# Side-chain replacements in a minibinder against a TfoX C-terminal domain-containing protein

Target, a TfoX C-terminal domain-containing protein from Alienimonas (possibly one domain of it): MSDLATLPHLDETAVRLLKKAGIDSAAALREAGAADAFNAVKAHGLQPSEDLLWAIEGALTGTEPHDLSADRRNDLLHQTGELLS

Starting binder, 94 residues: MSEEEKKRLEKLEKAREKYGLEKLDRYRERLKEYAEKLDEGDPKYSKLRFIYGLLTVMSEQVEQFVDDEKFLKSFEERYDKVMKLAEEALKELQ

The predicted pose of the binder on its target:
């Protein structure tokens, strides 16, 4: 039983992507942080959408993904390299 | 090759040296070699895939964001963490 599924805002698809990227526990996800977890999924060619990034951040902070501020979203996009000039 | 291209190449070479990307490349190669020997269901495989994937992305990001000071400020802490994870993983596998 994966304790990733105990986190809020992570659906079955998000949990599967994280596991394929080598993140298979809530502790591992918390240690990685949202930006590095998202980038690990990208590194494996899984082509995650930004919705995954919001879901991970929401899971780690206990925040509804759609309630993340624009500033926080931009910080995450910048940290992951998704925000380019 | 233009002067602008020469300056960019020099900047990239300095960044590769500053972040120790030769060491990162050696860690990536060793992690890949160990991962290729493991079954995908092995817990060690997941850990190696995670570290290898991050080192791959971070190697690319150094070049992509060499001029982005805000990115690099947050990057340096994350990079140090992942390089430490790689070193620890390689010790466990030897």
């Amino acid at each position: 039983m994966s304790d990733l599924a105990t986190l809020p805002h992570l659906d079955e698809t998000a949990v599967r992507l994280l596991k394929k990227a080598g993140i298979d526990s809530a502790a591992a996800l918390r240690e990685a942080g949202a930006a590095d977890a998202f980038n690990a999924v990208k590194a494996h060619g899984l082509q995650p959408s930004e919705d995954l990034l919001w879901a991970i951040e929401g899971a780690l902070t206990g925040t509804e993904p759609h309630d993340l501020s624009a500033d926080r979203r931009n910080d995450l996009l910048h940290q992951t390299g998704e925000l380019l000039s | 090759m233009s002067e602008e291209e020469k300056k960019r190449l020099e900047k990239l070479e300095k960044a590769r040296e500053k972040y120790g990307l030769e060491k990162l490349d050696r860690y990536r190669e060793r992690l890949k070699e160990y991962a290729e020997k493991l079954d995908e269901g092995d817990p060690k495989y997941s850990k190696l895939r995670f570290i290898y994937g991050l080192l791959t992305v971070m190697s690319e990001q150094v070049e992509q964001f060499v001029d982005d000071e805000k990115f690099l400020k947050s990057f340096e802490e994350r990079y140090d963490k992942v390089m430490k994870l790689a070193e620890e993983a390689l010790k466990e596998l030897q």

The site is largely helical. Binder helix 3 lies along target Lys20 to Ile23 and the alanine-rich stretch from Ala32 to His44. Binder helix 4 and the preceding loop meet target Glu31, Asp36 and the segment from Asp75 to Gly81.

All structures and binding effects here are computed rather than measured, and they may be mistaken. Each mutant is made from the running best, initially the starting binder, and every replacement is in the binder.

## p.Val57Ala

Provided p.Val57Ala is present, the binder's predicted hold on the target stays about the same. Valine in helix 3 rests against target Asn39 and Ala43, whereas alanine reaches only Asn39. A few neighboring contacts also lapse, apparently at little cost. The starting binder remains the running best.

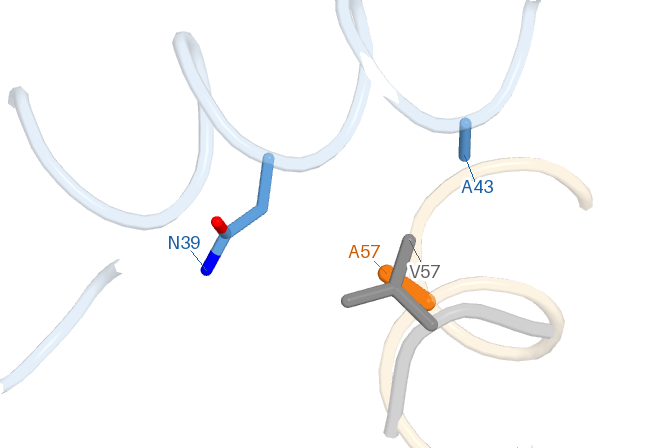
p.Val57Ala beside target Asn39 and Ala43, with the old side chain gray, the new one orange and target residues blue. Here and below, any dashes link polar atoms that lie close in one sampled model; the text counts only contacts that most of the models share.

## p.Leu54His

p.Leu54His appears, in the prediction, to impair binding severely. Leucine in helix 3 lies against target Asp36, Asn39 and Ala40, and the mutant has no reliable bound arrangement. A rigid, polar ring may fit poorly against this close-set helical surface. Leucine stays.

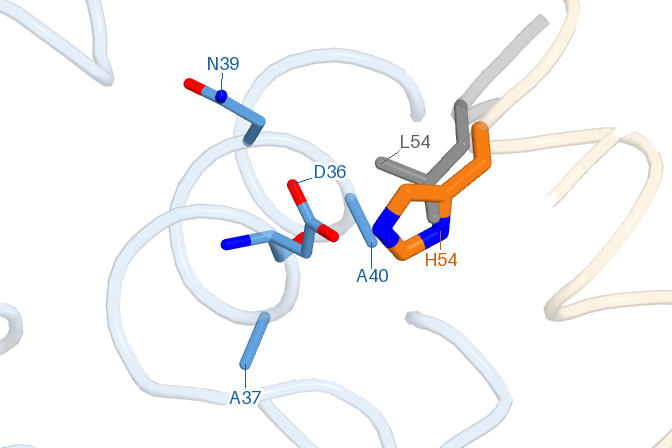
p.Leu54His with target Asp36, Ala37, Asn39 and Ala40.

## p.Met58Leu

Predicted affinity after p.Met58Leu stands below that of the running best. Methionine in helix 3 only grazes target Asp36, and leucine makes no lasting contact. Binder Gln61 shifts its hydrogen bond from the backbone of target Thr80 to that of Gln79, and binder Arg78 stops packing against Asp36. Methionine, which is retained, may therefore help position its neighbors.

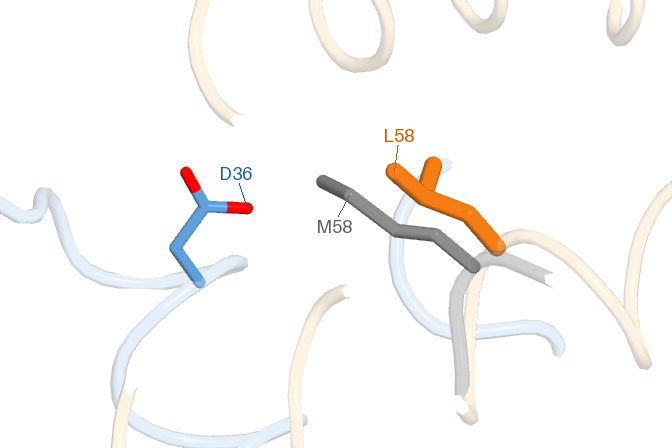
p.Met58Leu near target Asp36.

## p.Ser46Arg + p.Arg49Leu + p.Phe50Leu + p.Leu54Glu

With these four replacements introduced, modelled affinity falls steeply. No dependable complex emerges. Leucine's side chain cannot reproduce the hydrogen bonds from binder Arg49 to target His44 and the Lys20 backbone, and binder Glu54 would bring a negative charge near target Asp36. Either could contribute, but neither is tested alone, and the mutant is discarded.

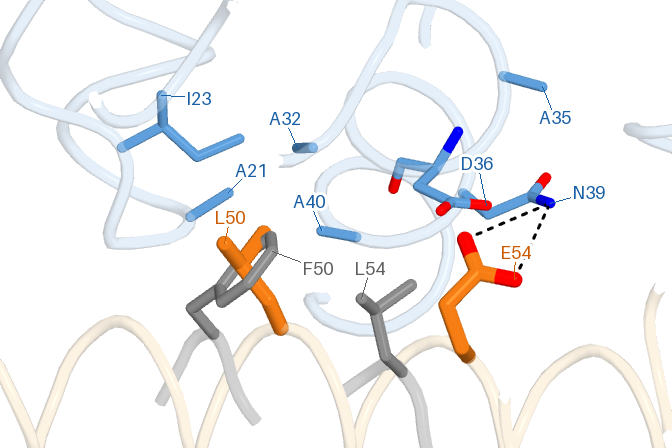
p.Phe50Leu and p.Leu54Glu with target Ile23, Ala32, Asp36, Asn39 and Ala40.

## p.Ser46Gln + p.Phe50Leu + p.Gly53Ala + p.Gln61Leu

Computed binding by this variant trails that of the running best. Binder Gln46 merely brushes target Gly22, where serine sat snugly. Of phenylalanine's partners, target Gly22, Ile23, Ala32 and Ala40, binder Leu50 keeps only Ile23. Binder Ala53 gains contact with target Ala40 as binder Leu54 loses it, and Leu61 gives up the hydrogen bond to the target Thr80 backbone. The loss cannot be assigned to one replacement, and none is kept.

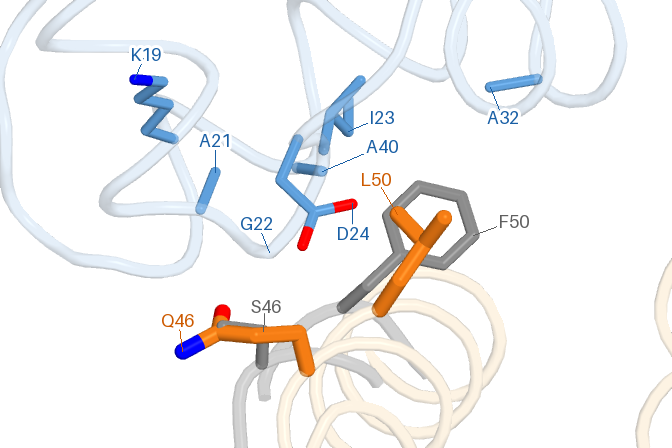
p.Phe50Leu and p.Ser46Gln with target Gly22, Ile23, Asp24, Ala32 and Ala40.

## p.Leu54Trp

Provided p.Leu54Trp is present, the binder's hold on the target is expected to loosen. Leucine's fit against target Asp36, Asn39 and Ala40 gives way to an uncertain placement of the binder. Since histidine also fares poorly here, the position probably suits a flexible chain better than a ring. Leucine again stays.

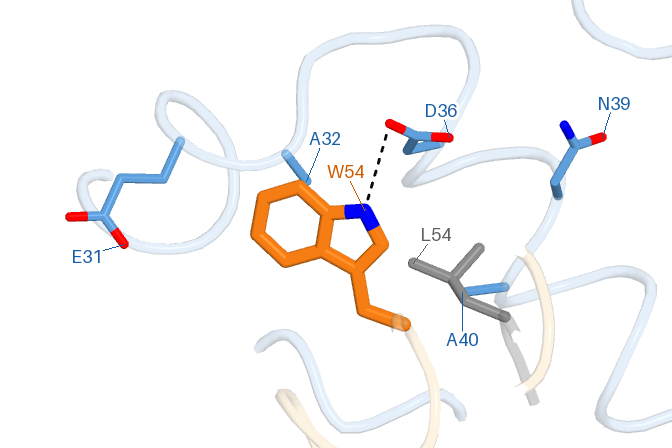
p.Leu54Trp with target Glu31, Ala32, Asp36, Asn39 and Ala40.

## p.Met58Ile + p.Phe65Leu + p.Phe71Gln + p.Lys81Met

This combination appears to impair predicted binding greatly. It removes the binder rings that cover target His78, Gln79 and Gly81, together with the lysine that pairs with target Asp36 and hydrogen-bonds to the Glu31 and Ala32 backbone. Methionine has similar reach to lysine but no charge. Without a trustworthy complex these losses cannot be weighed separately, and the set is dropped.

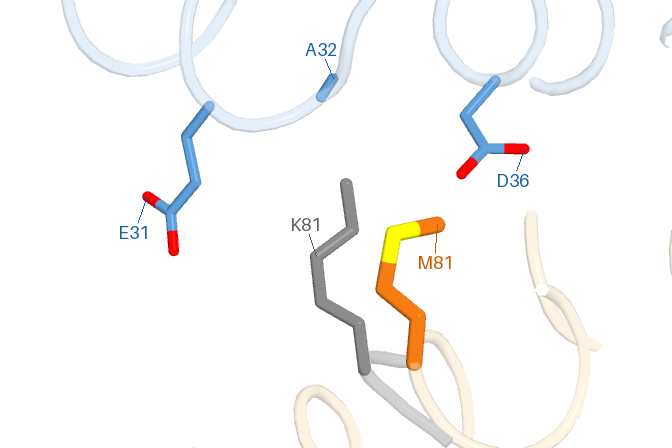
p.Lys81Met, laid onto the earlier design's pose, with target Glu31, Ala32 and Asp36.

## p.Val57Gly

Modelled affinity after p.Val57Gly stands far below that of the running best. Glycine has no side chain to offer target Asn39 or Ala43, and the binder finds no convincing position. Because alanine is tolerated, the likely cause is loss of the last methyl group, glycine's tendency to destabilize helices, or both. Valine stays.

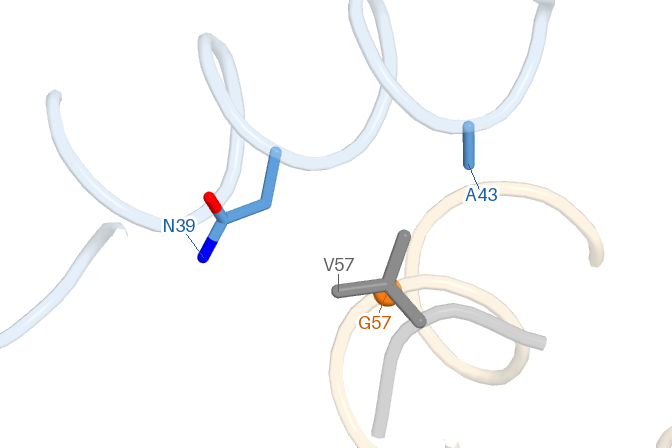
p.Val57Gly beside target Asn39 and Ala43.

## p.Arg49Tyr + p.Leu54Met + p.Val57Ala + p.Leu85Met

With these replacements introduced, predicted affinity rises, and the mutant becomes the running best. Binder Tyr49 gives up arginine's bond to the target Lys20 backbone, but keeps the packing and hydrogen bonds with His44 and adds contact with Ala21. Binder Met54 rests on target Asp36, and Ala57 on Asn39. In helix 4, Met85 settles against target Glu31 and Ala32, where leucine only skimmed Glu31.

Elsewhere, binder Thr56 meets target Ala43 and Gln61 bonds to target Asn39, although binder Lys81 loses its bond to the Glu31 backbone and binder Glu88 comes near that like-charged residue. The alanine was neutral alone, so the gain probably involves the other replacements, whose shares are unknown.

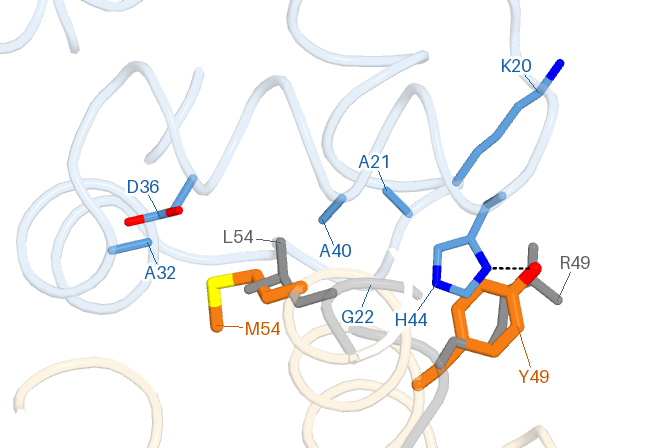
p.Arg49Tyr and p.Leu54Met with target Lys20, Ala21, Ala32, Asp36 and His44.

## p.Ser46Glu + p.Tyr49Leu + p.Ala57Gln + p.Met85Val

Predicted binding by this variant falls far short of the running best. No credible complex is obtained. Leucine lacks the ring and hydroxyl that tyrosine presents to target His44, and valine has less reach toward target Glu31 than methionine. Larger side chains at binder positions 46 and 57 might also crowd target Gly22 and Asn39. None is retained.

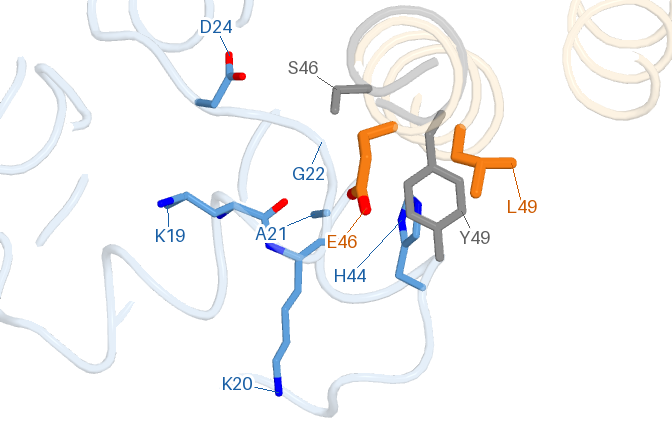
p.Tyr49Leu and p.Ser46Glu with target Ala21, Gly22, Asp24 and His44.

## p.Asp68Ser + p.Lys70Tyr + p.Met85Thr + p.Glu88Tyr

Provided these four are present, the modelled hold on the target loosens sharply. The bound arrangement becomes uncertain. Tyrosine cannot form binder Lys70's salt bridge to target Asp75, and threonine shortens the side chain facing target Glu31 and Ala32. Removing binder Glu88's charge near Glu31 evidently does not compensate, and the running best is unchanged.

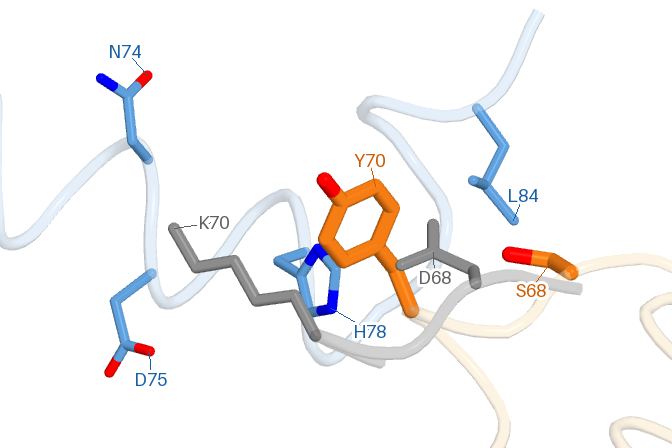
p.Lys70Tyr and p.Asp68Ser with target Asn74, Asp75, His78 and Leu84.

## p.Thr56Val

p.Thr56Val appears to impair computed binding severely. Both side chains, in helix 3, lie against target Ala43, so the contacts do not explain the result. Valine has nearly the shape of threonine, which leaves the lost hydroxyl as a possible cause. Threonine stays.

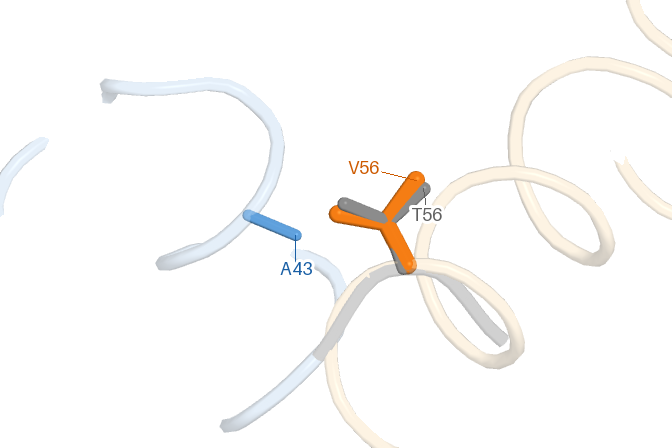
p.Thr56Val beside target Ala43.

## p.Tyr49Glu

Expected affinity after p.Tyr49Glu stands far below that of the running best. Glutamate only grazes target Ala21 and His44, losing tyrosine's packing and hydrogen bonds, and binder Phe65 also parts from target Leu84. Arginine and tyrosine both engage His44, suggesting a need for a long side chain with a flat, hydrogen-bond-donating end. Tyrosine stays.

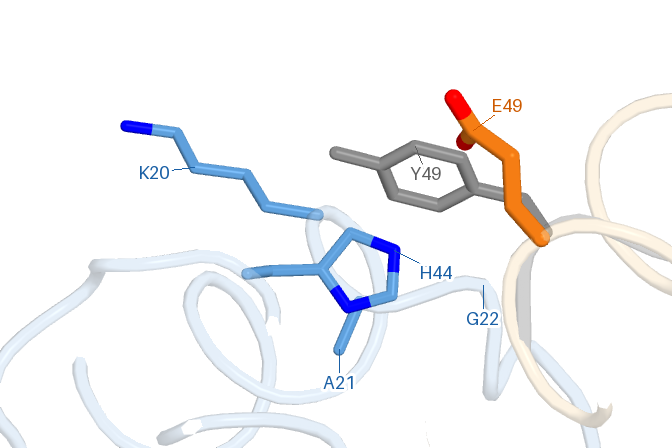
p.Tyr49Glu with target Lys20, Ala21, Gly22 and His44.

## p.Gly20Asn + p.Tyr49Arg + p.Ala57Val + p.Met85Leu

With this set introduced, computed affinity falls. It restores three starting residues, keeps binder Met54 and alters a binder loop position with no lasting target contact. Binder Arg49 regains the target Lys20 backbone, but Val57 touches the target only lightly and Leu85 has no persistent partner.

Despite some new contacts nearby, the binder's Thr56, Gln61 and Lys70 lose their links to target Ala43, Asn39 and Asp75, respectively. Met54 alone seems unlikely to account for the earlier gain, although the new asparagine clouds that comparison. The mutant is set aside.

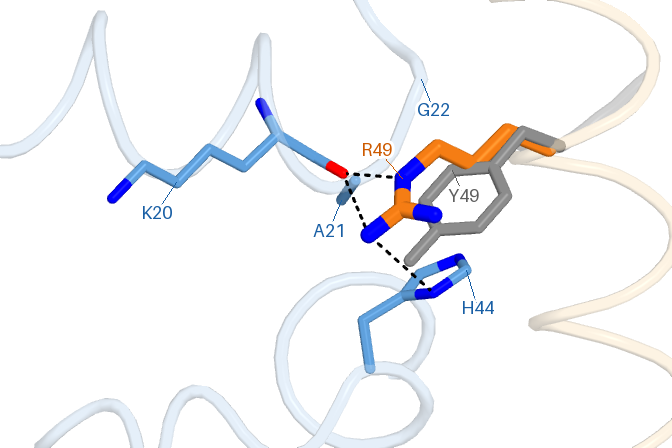
p.Tyr49Arg with target Lys20, Ala21, Gly22 and His44.

## p.Phe50Ile + p.Ala57Gln + p.Lys70Leu + p.Met85Tyr

Modelled binding by this variant trails the running best by a wide margin. It has no well-defined position on the target. Branched isoleucine replaces the ring lying across target Gly22, Ile23, Ala28, Ala32 and Ala40, leucine removes the charge paired with target Asp75, and binder positions 57 and 85 both become bulkier. The cause remains unresolved, and nothing is carried forward.

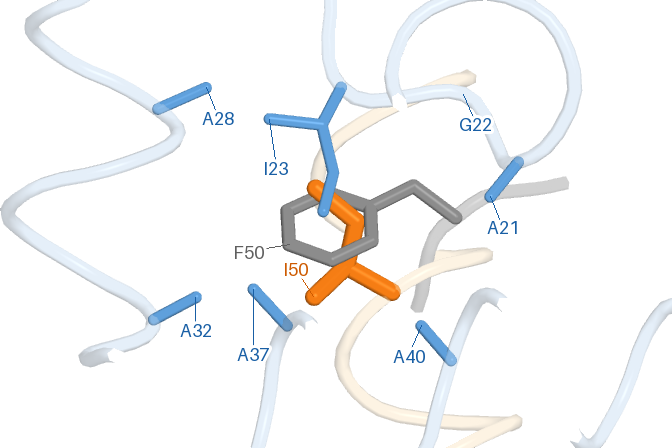
p.Phe50Ile with target Gly22, Ile23, Ala28, Ala32 and Ala40.

## p.Lys47Gln + p.Phe65Met + p.Lys70His + p.Arg78His

Provided these replacements are present, the binder's hold is predicted to loosen greatly. No reliable complex forms in the model. Histidine is shorter than lysine or arginine and mostly neutral, so it probably cannot sustain the salt bridges from binder position 70 to target Asp75 or position 78 to target Asp36. The ring against target Gly81 and Leu84 goes too. All four are discarded.

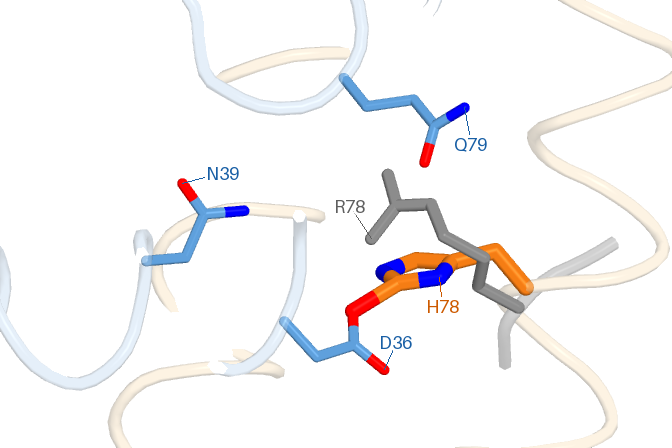
p.Arg78His with target Asp36, Asn39 and Gln79.

## p.Phe71His

p.Phe71His appears to impair binding in the model. Phenylalanine in helix 4 packs against target Gln79, whereas histidine hydrogen-bonds to the target His78 backbone. Binder Gln61 meanwhile loses its bond to the target Thr80 backbone. The new polar contact seems not to repay these losses, so phenylalanine stays.

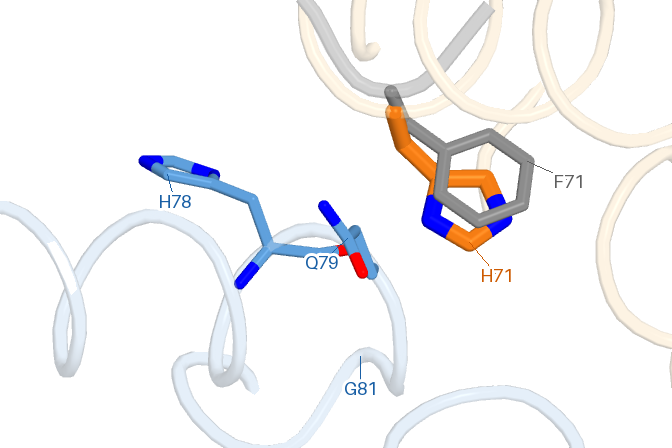
p.Phe71His with target His78, Gln79 and Gly81.

## p.Phe50Glu

Predicted affinity after p.Phe50Glu stands above that of the running best, and the replacement is carried forward. Glutamate keeps contact with target Gly22 and Ile23 but gives up Ala28, Ala32 and Ala40. Its neighbors gain: binder Ser46 hydrogen-bonds to target Asp24, Lys47 forms a salt bridge with target Glu31, and Met54 reaches target Ala32.

Removing the ring may let helix 3 settle differently. Glutamate forms no salt bridge with the target itself, so the benefit is probably indirect. Leucine and isoleucine were tried here only in combinations, leaving it unclear whether size or charge matters more.

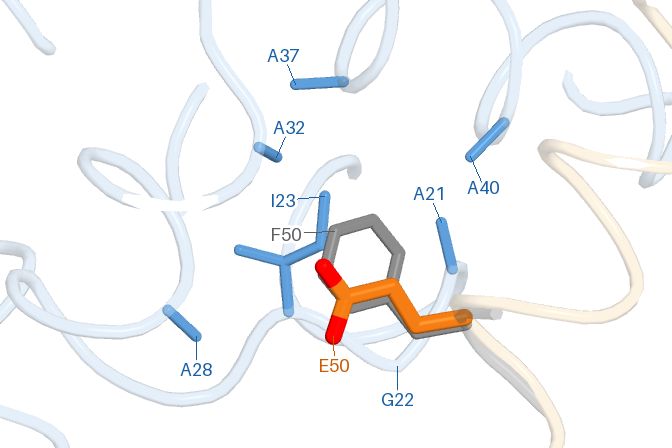
p.Phe50Glu with target Gly22, Ile23, Ala28, Ala32 and Ala40.

## p.Lys47Arg + p.Ala57Glu + p.Lys81Leu + p.Met85Gln

With these four introduced, predicted affinity drops steeply. The binder's placement is again uncertain. Arginine preserves the charge facing target Glu31, but leucine removes binder Lys81's salt bridge to target Asp36 and its bond to the Ala32 backbone. Glutamate adds bulk and charge beside target Asn39, and glutamine makes the contact with Glu31 more polar. No single cause is isolated, and the running best stands.

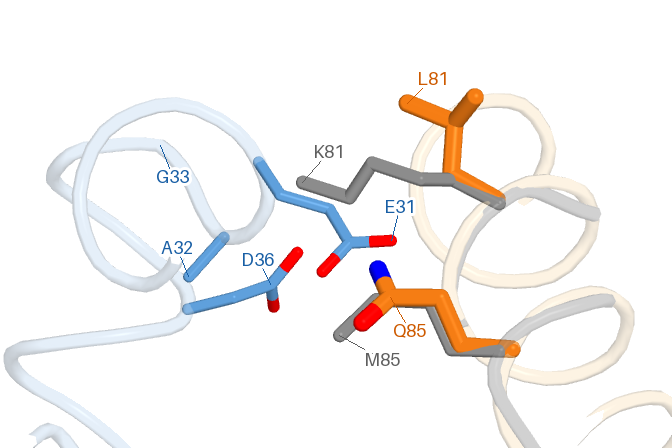
p.Lys81Leu and p.Met85Gln, laid onto the earlier design's pose, with target Glu31, Ala32, Gly33 and Asp36.

## The final design

The best design overall carries p.Arg49Tyr + p.Phe50Glu + p.Leu54Met + p.Val57Ala + p.Leu85Met. It is predicted to bind far better than the starting binder, with a confidently modelled interface.

Final sequence: MSEEEKKRLEKLEKAREKYGLEKLDRYRERLKEYAEKLDEGDPKYSKLYEIYGMLTAMSEQVEQFVDDEKFLKSFEERYDKVMKMAEEALKELQ

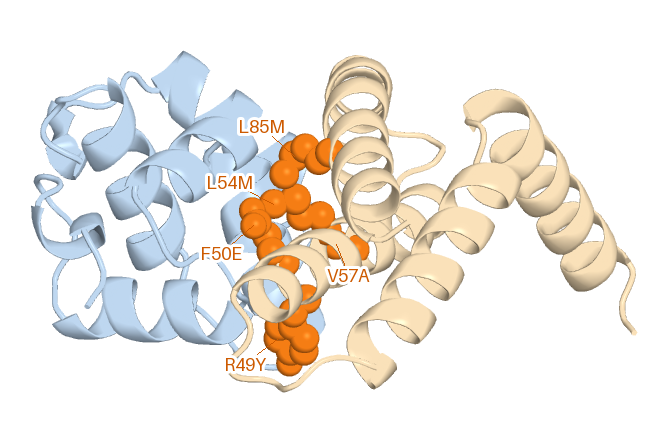
The whole final complex, with the target pale blue, the binder pale orange and side chains that differ from the start as orange spheres.

## What this target wants from a binder

Along binder helix 3, the predictions favor a long, flat hydrogen-bond donor at position 49, with tyrosine covering target Ala21 and His44. They favor glutamate over phenylalanine at 50, a flexible nonpolar chain at 54 against target Ala32 and Asp36, threonine at 56, a small side chain at 57 against target Asn39, and methionine at 58. Binder Ser46 and Gln61 supply hydrogen bonds at either end of this face.

The favored design also meets the target's acidic residues with positive charges: binder Lys47 at Glu31, Arg78 and Lys81 at Asp36, and Lys70 at Asp75. Binder Phe65 and Phe71 cover target Gly81, Leu84 and Gln79, while Met85 reaches Glu31. Apart from Phe71, these were changed only in combinations, so their individual importance is less certain.

The predictions argue against glutamate at binder position 49, histidine or tryptophan at 54, valine at 56, glycine at 57, leucine at 58 and histidine at 71. Every mutant that removes the positive charge at 70, 78 or 81 also fares much worse in the models, so those salt bridges are best preserved.